# Tuning a minibinder against a Streptomyces TY-Chap domain

The starting design was a helical, 64-residue minibinder that rested its first helix across the strands and adjoining loops of its target, a TY-Chap N-terminal domain-containing protein from Streptomyces.

Target sequence: MSKKQTQPWSEFRTRLREEVAALSAGDSLLVAEPDPAGGPAPDEVGPRRWRRRPKPRRGIGRYVQFLRWDEGIGAECVSRSYRDTTDEQQRRLLGLGWSDPRDHPPRSGRSDNHEMWFGLDEVDRPAEICEQSLRILGDEAPDERWTWQQDPPAGHGFRG

Starting binder: DDDDPYAFHRLRMQVKGVLMELRKEGKHPERVKELAEEFDEYVKDIEDYKKGKEALEKLAALLQ

Predicted complex (target, then binder):
Amino acid sequence: MSKKQTQPWSEFRTRLREEVAALSAGDSLLVAEPDPAGGPAPDEVGPRRWRRRPKPRRGIGRYVQFLRWDEGIGAECVSRSYRDTTDEQQRRLLGLGWSDPRDHPPRSGRSDNHEMWFGLDEVDRPAEICEQSLRILGDEAPDERWTWQQDPPAGHGFRG
Amino acid sequence: DDDDPYAFHRLRMQVKGVLMELRKEGKHPERVKELAEEFDEYVKDIEDYKKGKEALEKLAALLQ
Repeated sequence: MSKKQTQPWSEFRTRLREEVAALSAGDSLLVAEPDPAGGPAPDEVGPRRWRRRPKPRRGIGRYVQFLRWDEGIGAECVSRSYRDTTDEQQRRLLGLGWSDPRDHPPRSGRSDNHEMWFGLDEVDRPAEICEQSLRILGDEAPDERWTWQQDPPAGHGFRG
Repeated sequence: DDDDPYAFHRLRMQVKGVLMELRKEGKHPERVKELAEEFDEYVKDIEDYKKGKEALEKLAALLQ
């Protein structure tokens, strides 16, 4: 195996930049750590007991998501709603410019994750922000076990 | 449908993408508004991931 794997954040930034740039309007991308082996049963972590924040210590790793719009890119980073984070980690994420999901209006369509908007002219910034965010959330670098999943809109090929 | 812990979040984004596509088409605007309101209900205050995923699957099927 090439030692290119020992510089995984550089490879991560390059790949993320390319994959986000390749999205067509309506397409989305998820980039995520693999599930922890032996994690809790889903119904013990399920949102039924969580009208507030769930306890995502198990079953959810670090992840970011993107949705391509005609005029820009909506991004999400996993929040304390789904994964344990320290107060310092949360403060640092907000300091990068991520929204605080506690401030999202109830009828906004915004999620319980941190959100950020990028213009299409910001070609490098999504990858830079997401690398910094994932490094805030954990020390382990990405590797070949990570999921990179691109999805069309549920109603099939938005752009054909 | 899978044990993939990200299934809800992937489906949530896929449905949001469909709603964006439907707004661009401009067909059936009252139905699109109703579906967007229903989607908004499932994006926040989700009570149960399984139920939320099932609801989004139903929305996705209606939006094809």

Near the beginning of that helix, binder Y6 and H9 lay against target Y63. Binder R10 and R12 paired with target D151 and E76, while M13 and K16 sat over target L67. Farther along, binder M20 reached target W69.

The structures here were predicted, and every verdict on binding was computed from them rather than measured. Each trial changed the best binder so far, which we'll call the parent sequence.

## Trial 1: M13K + Q14F + K24Y

Binder M13 lay against target S28, Q65, L67 and E76. Q14 touched target D151 and A154, and K24 formed a salt bridge with target D70. The variant's predicted binding fell far below the parent's. No reliable pose emerged. Burying a lysine's charge beside target L67 may have been costly, though any of the three changes could have contributed.

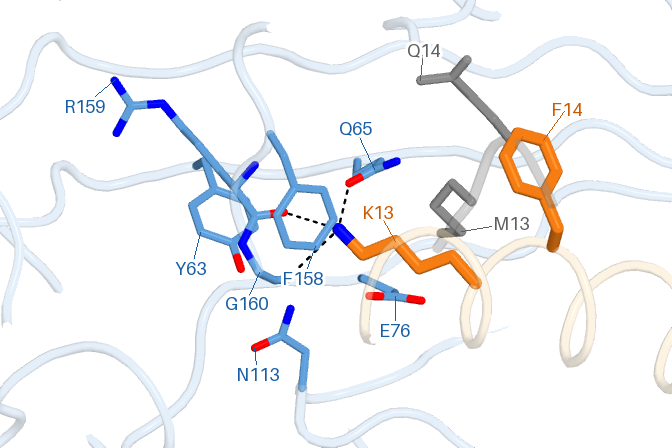
M13K + Q14F near target Q65, E76 and F158, with old side chains gray, new ones orange and target residues blue. Only one of the repeated predictions is pictured each time, with dashes for its possible hydrogen bonds; a bond that most other predictions lack is treated as absent in the text.

## Trial 2: R10Y + V18I + E47G

Binder R10 rested on target L30 and Q149 while pairing with D151. V18 met target P153 and A154, and E47 grazed target P47. The computed outcome was strongly negative for binding. The model could not place the binder with confidence, perhaps because neutral tyrosine cannot supply arginine's salt bridge.

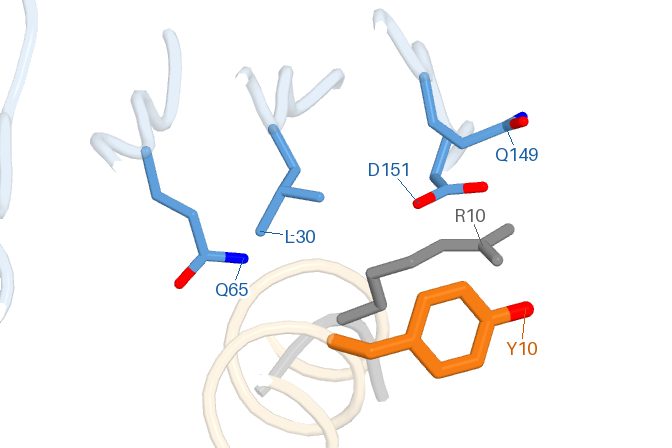
R10Y, laid onto the parent's pose, beside target L30, Q149 and D151.

## Trial 3: R10K + M13A + E21D

Here binder R10, the partner of target D151, changed along with M13, which covered target L67, and E21, which brushed target P153 and H156. Binding was expected to be much poorer, and the pose became uncertain. Lysine kept the charge but lacked arginine's broad hydrogen-bonding tip, and alanine probably left a gap.

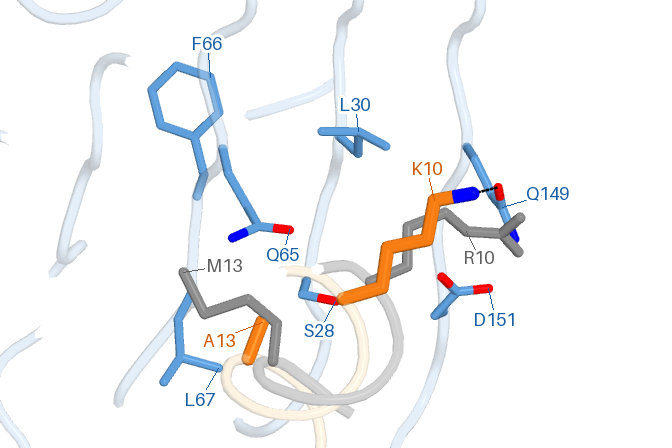
R10K + M13A among target L30, Q65, L67 and D151.

## Trial 4: P5L + R12V + K16R

Binder P5 skimmed target D35, G59 and I60, R12 paired with target E76, and K16 leaned on target L67. The variant greatly underperformed the parent in predicted binding.

The binder shifted. L5 met target Y82, V12 met target R110 and S111, and R16 paired with target E115 but approached the like charge of R110. That repulsion may have hurt, as may the loss of binder Y6's hydrogen bonds to target E33 and G61.

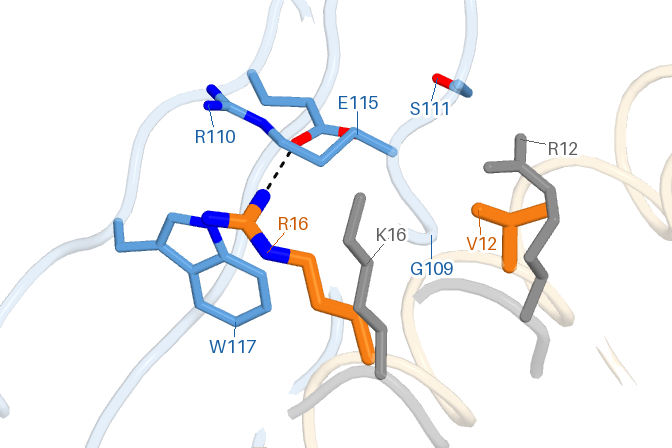
K16R + R12V near target R110, S111 and E115, with the old binder laid onto the new pose.

## Trial 5: R10K + R12Q + E21D

Binder R10 and R12 held salt bridges to target D151 and E76, while E21 lay at the fringe near target P153. Against the parent, the computed effect on binding was sharply negative. No dependable pose remained, plausibly because one bridge was altered just as the other lost its positive charge.

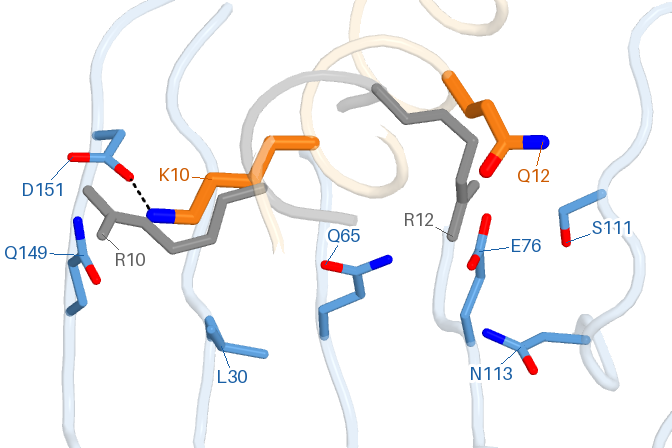
R10K + R12Q with target L30, E76 and D151.

## Trial 6: R10E + R23N + K44L

Binder R10 paired with target D151, R23 just reached target W69, and K44 had no lasting contact. With these changes, predicted binding was far weaker and the binder found no settled position. The likeliest culprit was glutamate, which would face another acid in target D151.

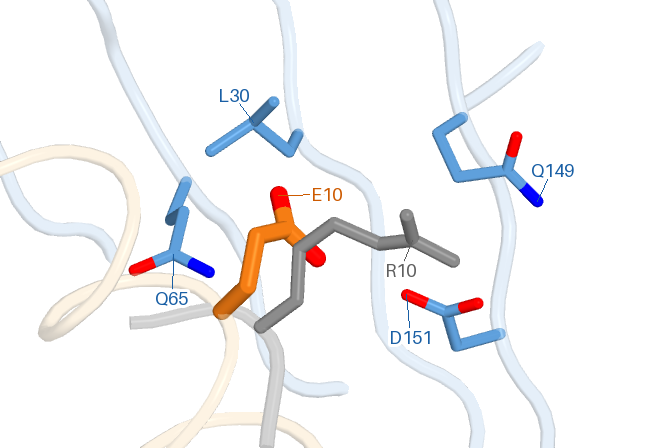
R10E, laid onto the parent's pose, near target L30 and D151.

## Trial 7: Y6H + K16R + D48E

Binder Y6 nestled among target L30, A32, I60 and Y63 and hydrogen-bonded to the backbone of target E33 and G61. K16 touched target L67, and D48 had no regular partner. Modelled binding trailed the parent's by a wide margin.

H6 kept the packing partners but lost both hydrogen bonds, presumably because histidine is too short. R16 stayed on target L67 and gained a bridge to E76, which did not rescue the variant.

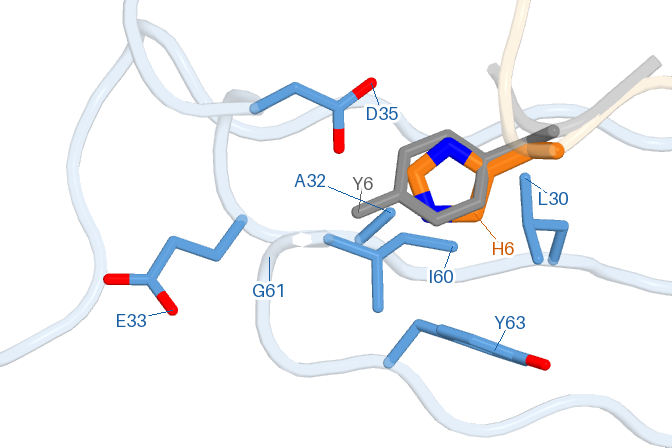
Y6H among target L30, E33, G61 and Y63.

## Trial 8: Y6S + M20I + Q64S

Binder Y6 filled the pocket beside target Y63, M20 lay on target A25, G26 and W69, and Q64 had no steady contact. The computed result was heavily negative for binding, with no trustworthy pose. Serine has a hydroxyl, but probably could neither fill the pocket nor reach the target backbone.

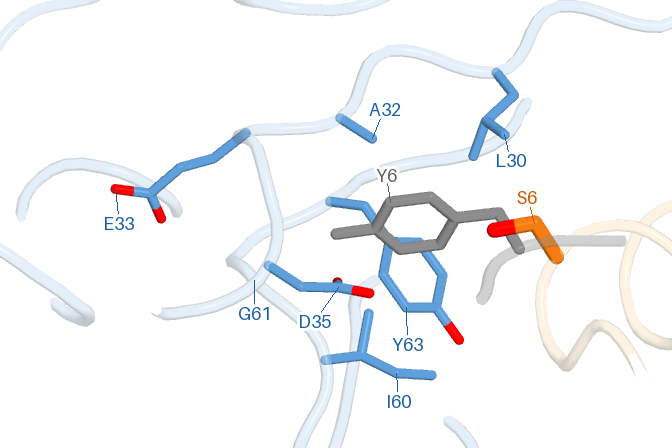
Y6S beside target L30, E33, G61 and Y63.

## Trial 9: R10E + R12E + K51E

Binder R10 and R12 faced target D151 and E76, whereas K51 made no consistent contact. Once all three became glutamate, binding was expected to be far poorer. The pose could no longer be resolved, which would fit both salt bridges turning into repulsions.

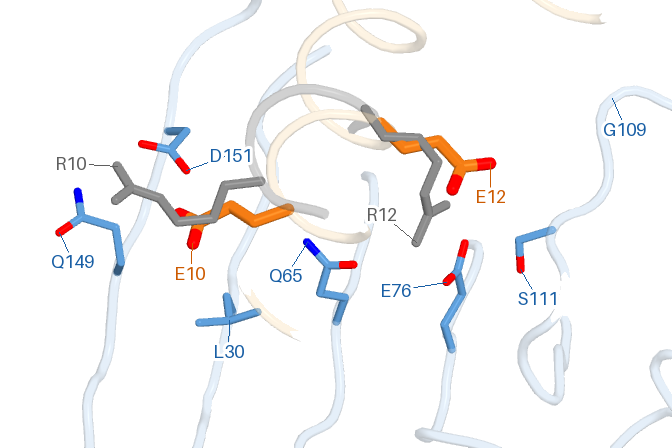
R10E + R12E, laid onto the parent's pose, near target E76 and D151.

## Trial 10: Y6E + D45E + I46L

Binder Y6 packed between target L30 and Y63, D45 had no stable partner, and I46 grazed target P47 and W50. The variant fell well short of the parent in predicted binding and had no convincing pose. A carboxylate was probably a poor occupant for that largely nonpolar pocket.

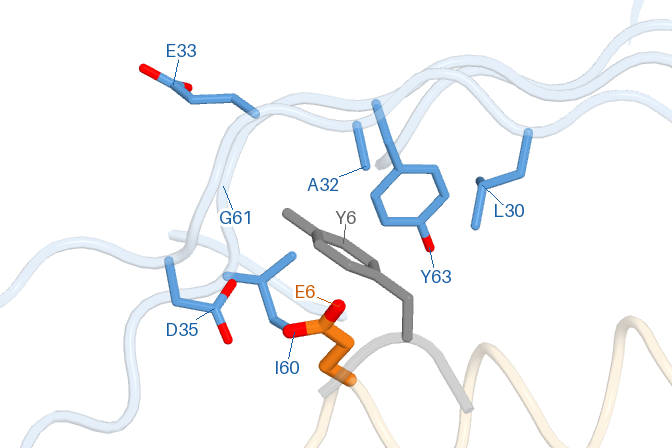
Y6E among target L30, A32, I60 and Y63.

## Trial 11: Q14E + G17F + E47K

Binder Q14 lay on target D151 and shared a backbone hydrogen bond with A154. G17 lightly touched target G26, L67 and P153, and E47 brushed target P47. The computed outcome for binding was very unfavorable, and the placement was uncertain. E14 may have repelled target D151, so this trial could not judge the new ring on its own.

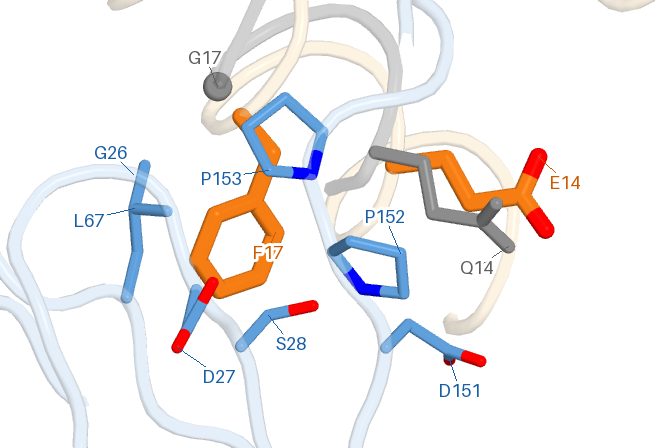
Q14E + G17F, laid onto the parent's pose, near target G26, L67, D151 and P153.

## Trial 12: D4E + H9R + K24Q

Binder D4 had no regular contact. H9 packed against target Y63 and Y82 and hydrogen-bonded to Y63, while K24 paired with target D70. Predicted binding was poorer with these changes.

R9 bridged to target D35, E4 grazed target P42, and Q24 only brushed target D70 and E71. The pose shifted, and binder Y6 lost hold of target I60, G61 and Y63, which may have outweighed the new bridge.

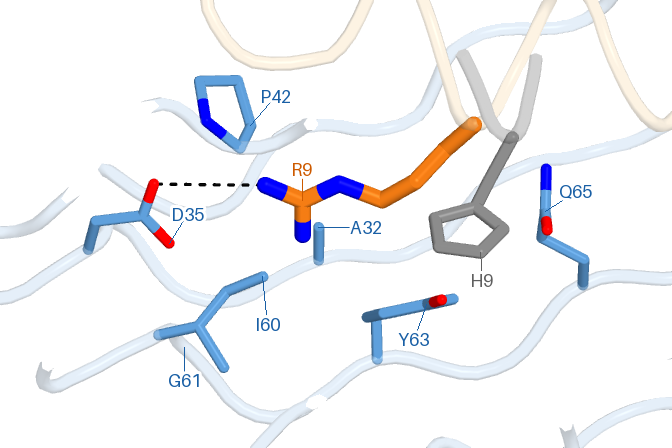
H9R near target D35, I60 and Y63.

## Trial 13: R10D + K44L + D48H

Of these binder residues, only R10 steadily touched the target, at L30, Q149 and D151. The variant's modelled binding was far below the parent's, with no credible pose. Aspartate likely both shortened the reach and opposed target D151. Every replacement of R10 had now lost the pose, though none was tested alone.

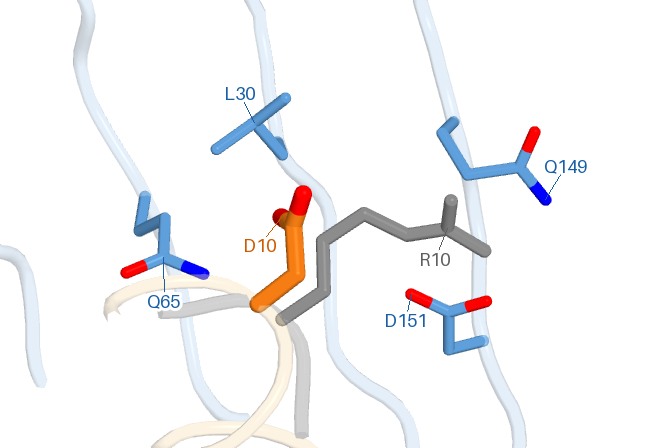
R10D, laid onto the parent's pose, beside target L30, Q149 and D151.

## Trial 14: Y6F + E47M + K51A

Binder Y6 combined ring packing with hydrogen bonds to target E33 and G61. E47 skimmed target P47, and K51 had no steady partner. The computed comparison came out negative for binding.

In a shifted pose, F6 kept the packing, M47 met target P56, and binder K44 paired with target D112. Without the hydroxyl, however, both backbone bonds vanished. As with histidine, a ring alone seemed insufficient.

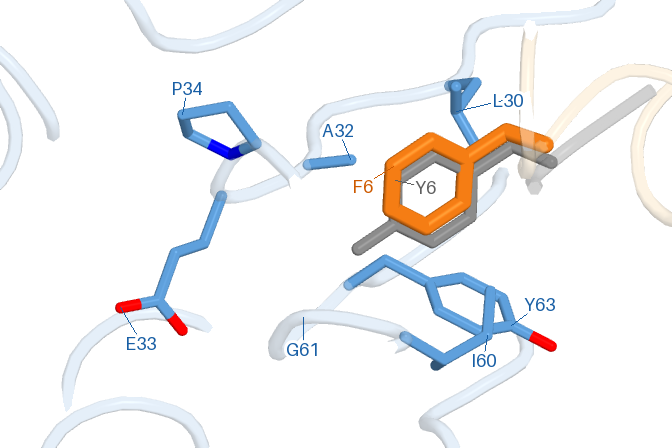
Y6F with target L30, E33, G61 and Y63.

## Trial 15: H9L + D40W + V43Y

Binder H9 touched target Y63 and Y82, D40 grazed target R107, G109 and R110, and V43 had no lasting contact. Binding was expected to be comparable, so the parent stayed.

L9 kept the packing but lost the hydrogen bond to target Y63. The pose shifted, W40 settled on target G109, and binder R12 gained bonds to target Y82 and D112. Gains and losses may have cancelled.

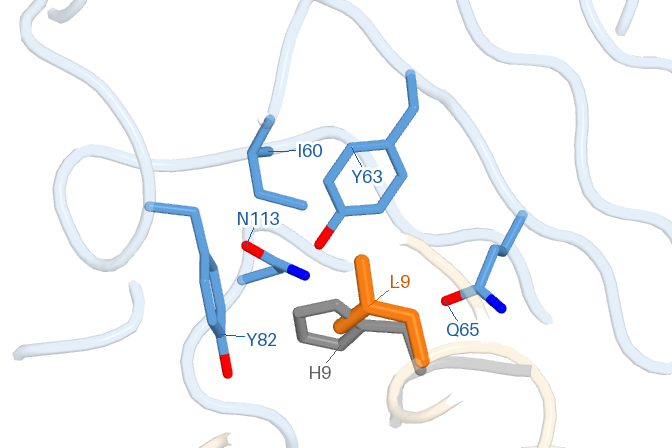
H9L near target Y63, Q65 and Y82.

## Trial 16: H9Y + V18W + K51Q

Binder H9 sat against target Y63 and Y82, V18 against target P153 and A154, and K51 held no steady contact. Predicted binding paralleled the parent's, and nothing was carried forward.

Y9 kept both aromatic neighbors, and W18 moved onto target F158. The pose shifted, with binder R12 again reaching target Y82 and D112. Position 9 apparently tolerated quite different neutral side chains.

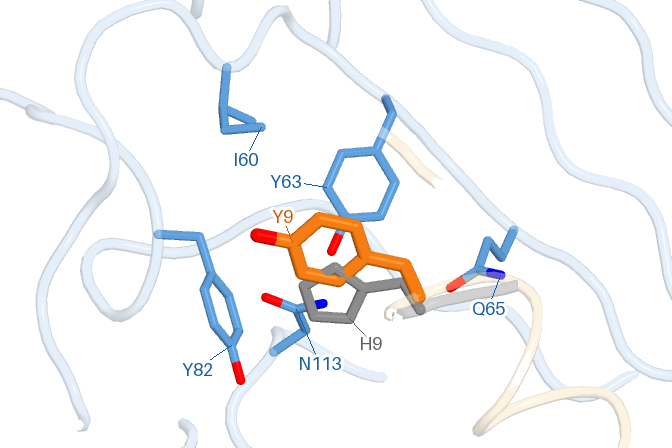
H9Y beside target Y63, Q65 and Y82.

## Trial 17: P5F + Y49W + K51Y

Binder P5 lightly touched target D35, G59 and I60, while Y49 and K51 had no regular partners. The computed outcome was negative for binding.

The binder adopted a different pose, with F5 against target R57, I60, Y63 and Y82, and the other new rings making no steady contact. The bulky F5 may have displaced the helix, but the contacts did not clearly explain the decline.

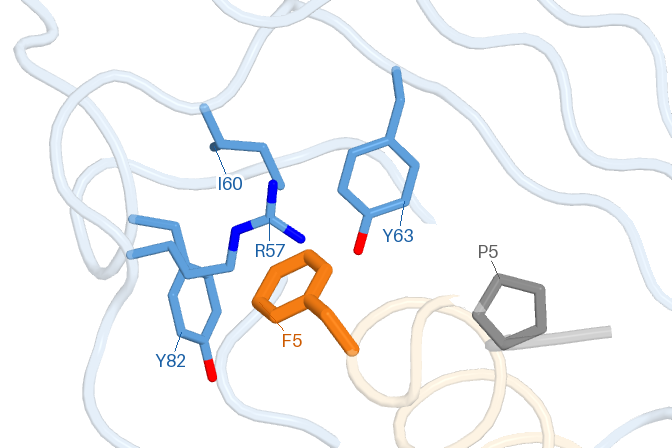
P5F near target R57, I60, Y63 and Y82, with the old binder laid onto the new pose.

## Trial 18: M13I + G17Y + I46V

Binder M13 lay on target S28, Q65, L67 and E76. G17 skimmed target G26, L67 and P153, and I46 brushed target P47 and W50. Predicted binding was far better, and this variant became the parent sequence.

I13 kept target Q65 and L67, V46 had no steady contact, and Y17 spread across target A25, G26, L67, W69 and P153. The pose shifted, and binder K24 lost its bridge to target D70. Filling the space over glycine plausibly helped, though no change was isolated. The similar F17 in trial 11 had different company, including a potentially repulsive E14.

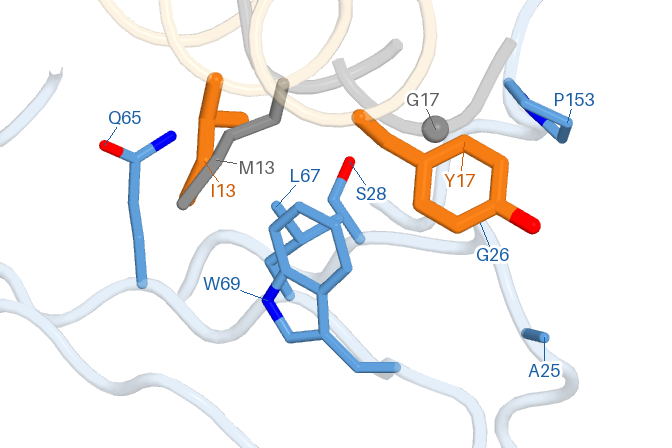
M13I + G17Y among target G26, Q65, L67, W69 and P153.

## Trial 19: P5E + H9Q + E47G

In the new parent, binder P5 grazed target R58 and I60, H9 touched target Y63 and Y82, and E47 had no stable contact. Modelled binding outperformed the parent's, and all three changes were kept.

E5 packed on target I60 and Y82. Q9 preserved histidine's packing and its hydrogen bond to target Y63. As the pose shifted, binder R12 gained a hydrogen bond to target Y82 and K16 left target L67. A snugger fit around target Y82 may explain the gain.

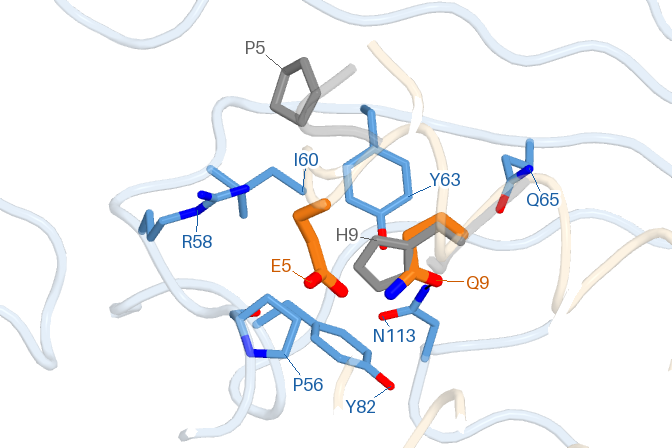
H9Q + P5E near target I60, Y63, Q65 and Y82.

## What this target wants from a binder

The best design carried P5E + H9Q + M13I + G17Y + I46V + E47G. It had a confidently modelled interface and far better predicted binding than the start.

Final binder: DDDDEYAFQRLRIQVKYVLMELRKEGKHPERVKELAEEFDEYVKDVGDYKKGKEALEKLAALLQ

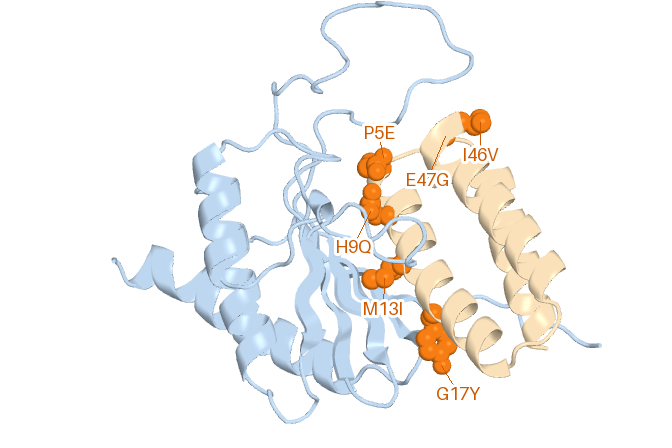
The final complex, with the target pale blue, the binder pale orange and side chains that differ from the start as orange spheres.

Because changes always came in groups, the lessons are inferences. The predictions favored two anchors on the binder's first helix: tyrosine at 6, filling the pocket by target L30 and Y63 while bonding to the backbone, and arginine at 10, paired with target D151. Even their close substitutes appeared only in poorer variants.

Around those anchors, the predictions favored a neutral residue at binder position 9, such as glutamine bonding to target Y63, and a nonpolar isoleucine at 13 over target L67. Tyrosine at 17 covered the patch from target G26 to W69 and P153. In the final model, binder E5 packed by target Y82, R12 paired with target D112, K16 with target E76 and E115, and Q14 hydrogen-bonded to target D151.

The predictions disfavored acids at binder positions 6, 10, 12 and 14, lysine or alanine at 13, and arginine at 9 or 16. Extra contacts did not appear to pay when they came at the expense of Y6's hold on its pocket.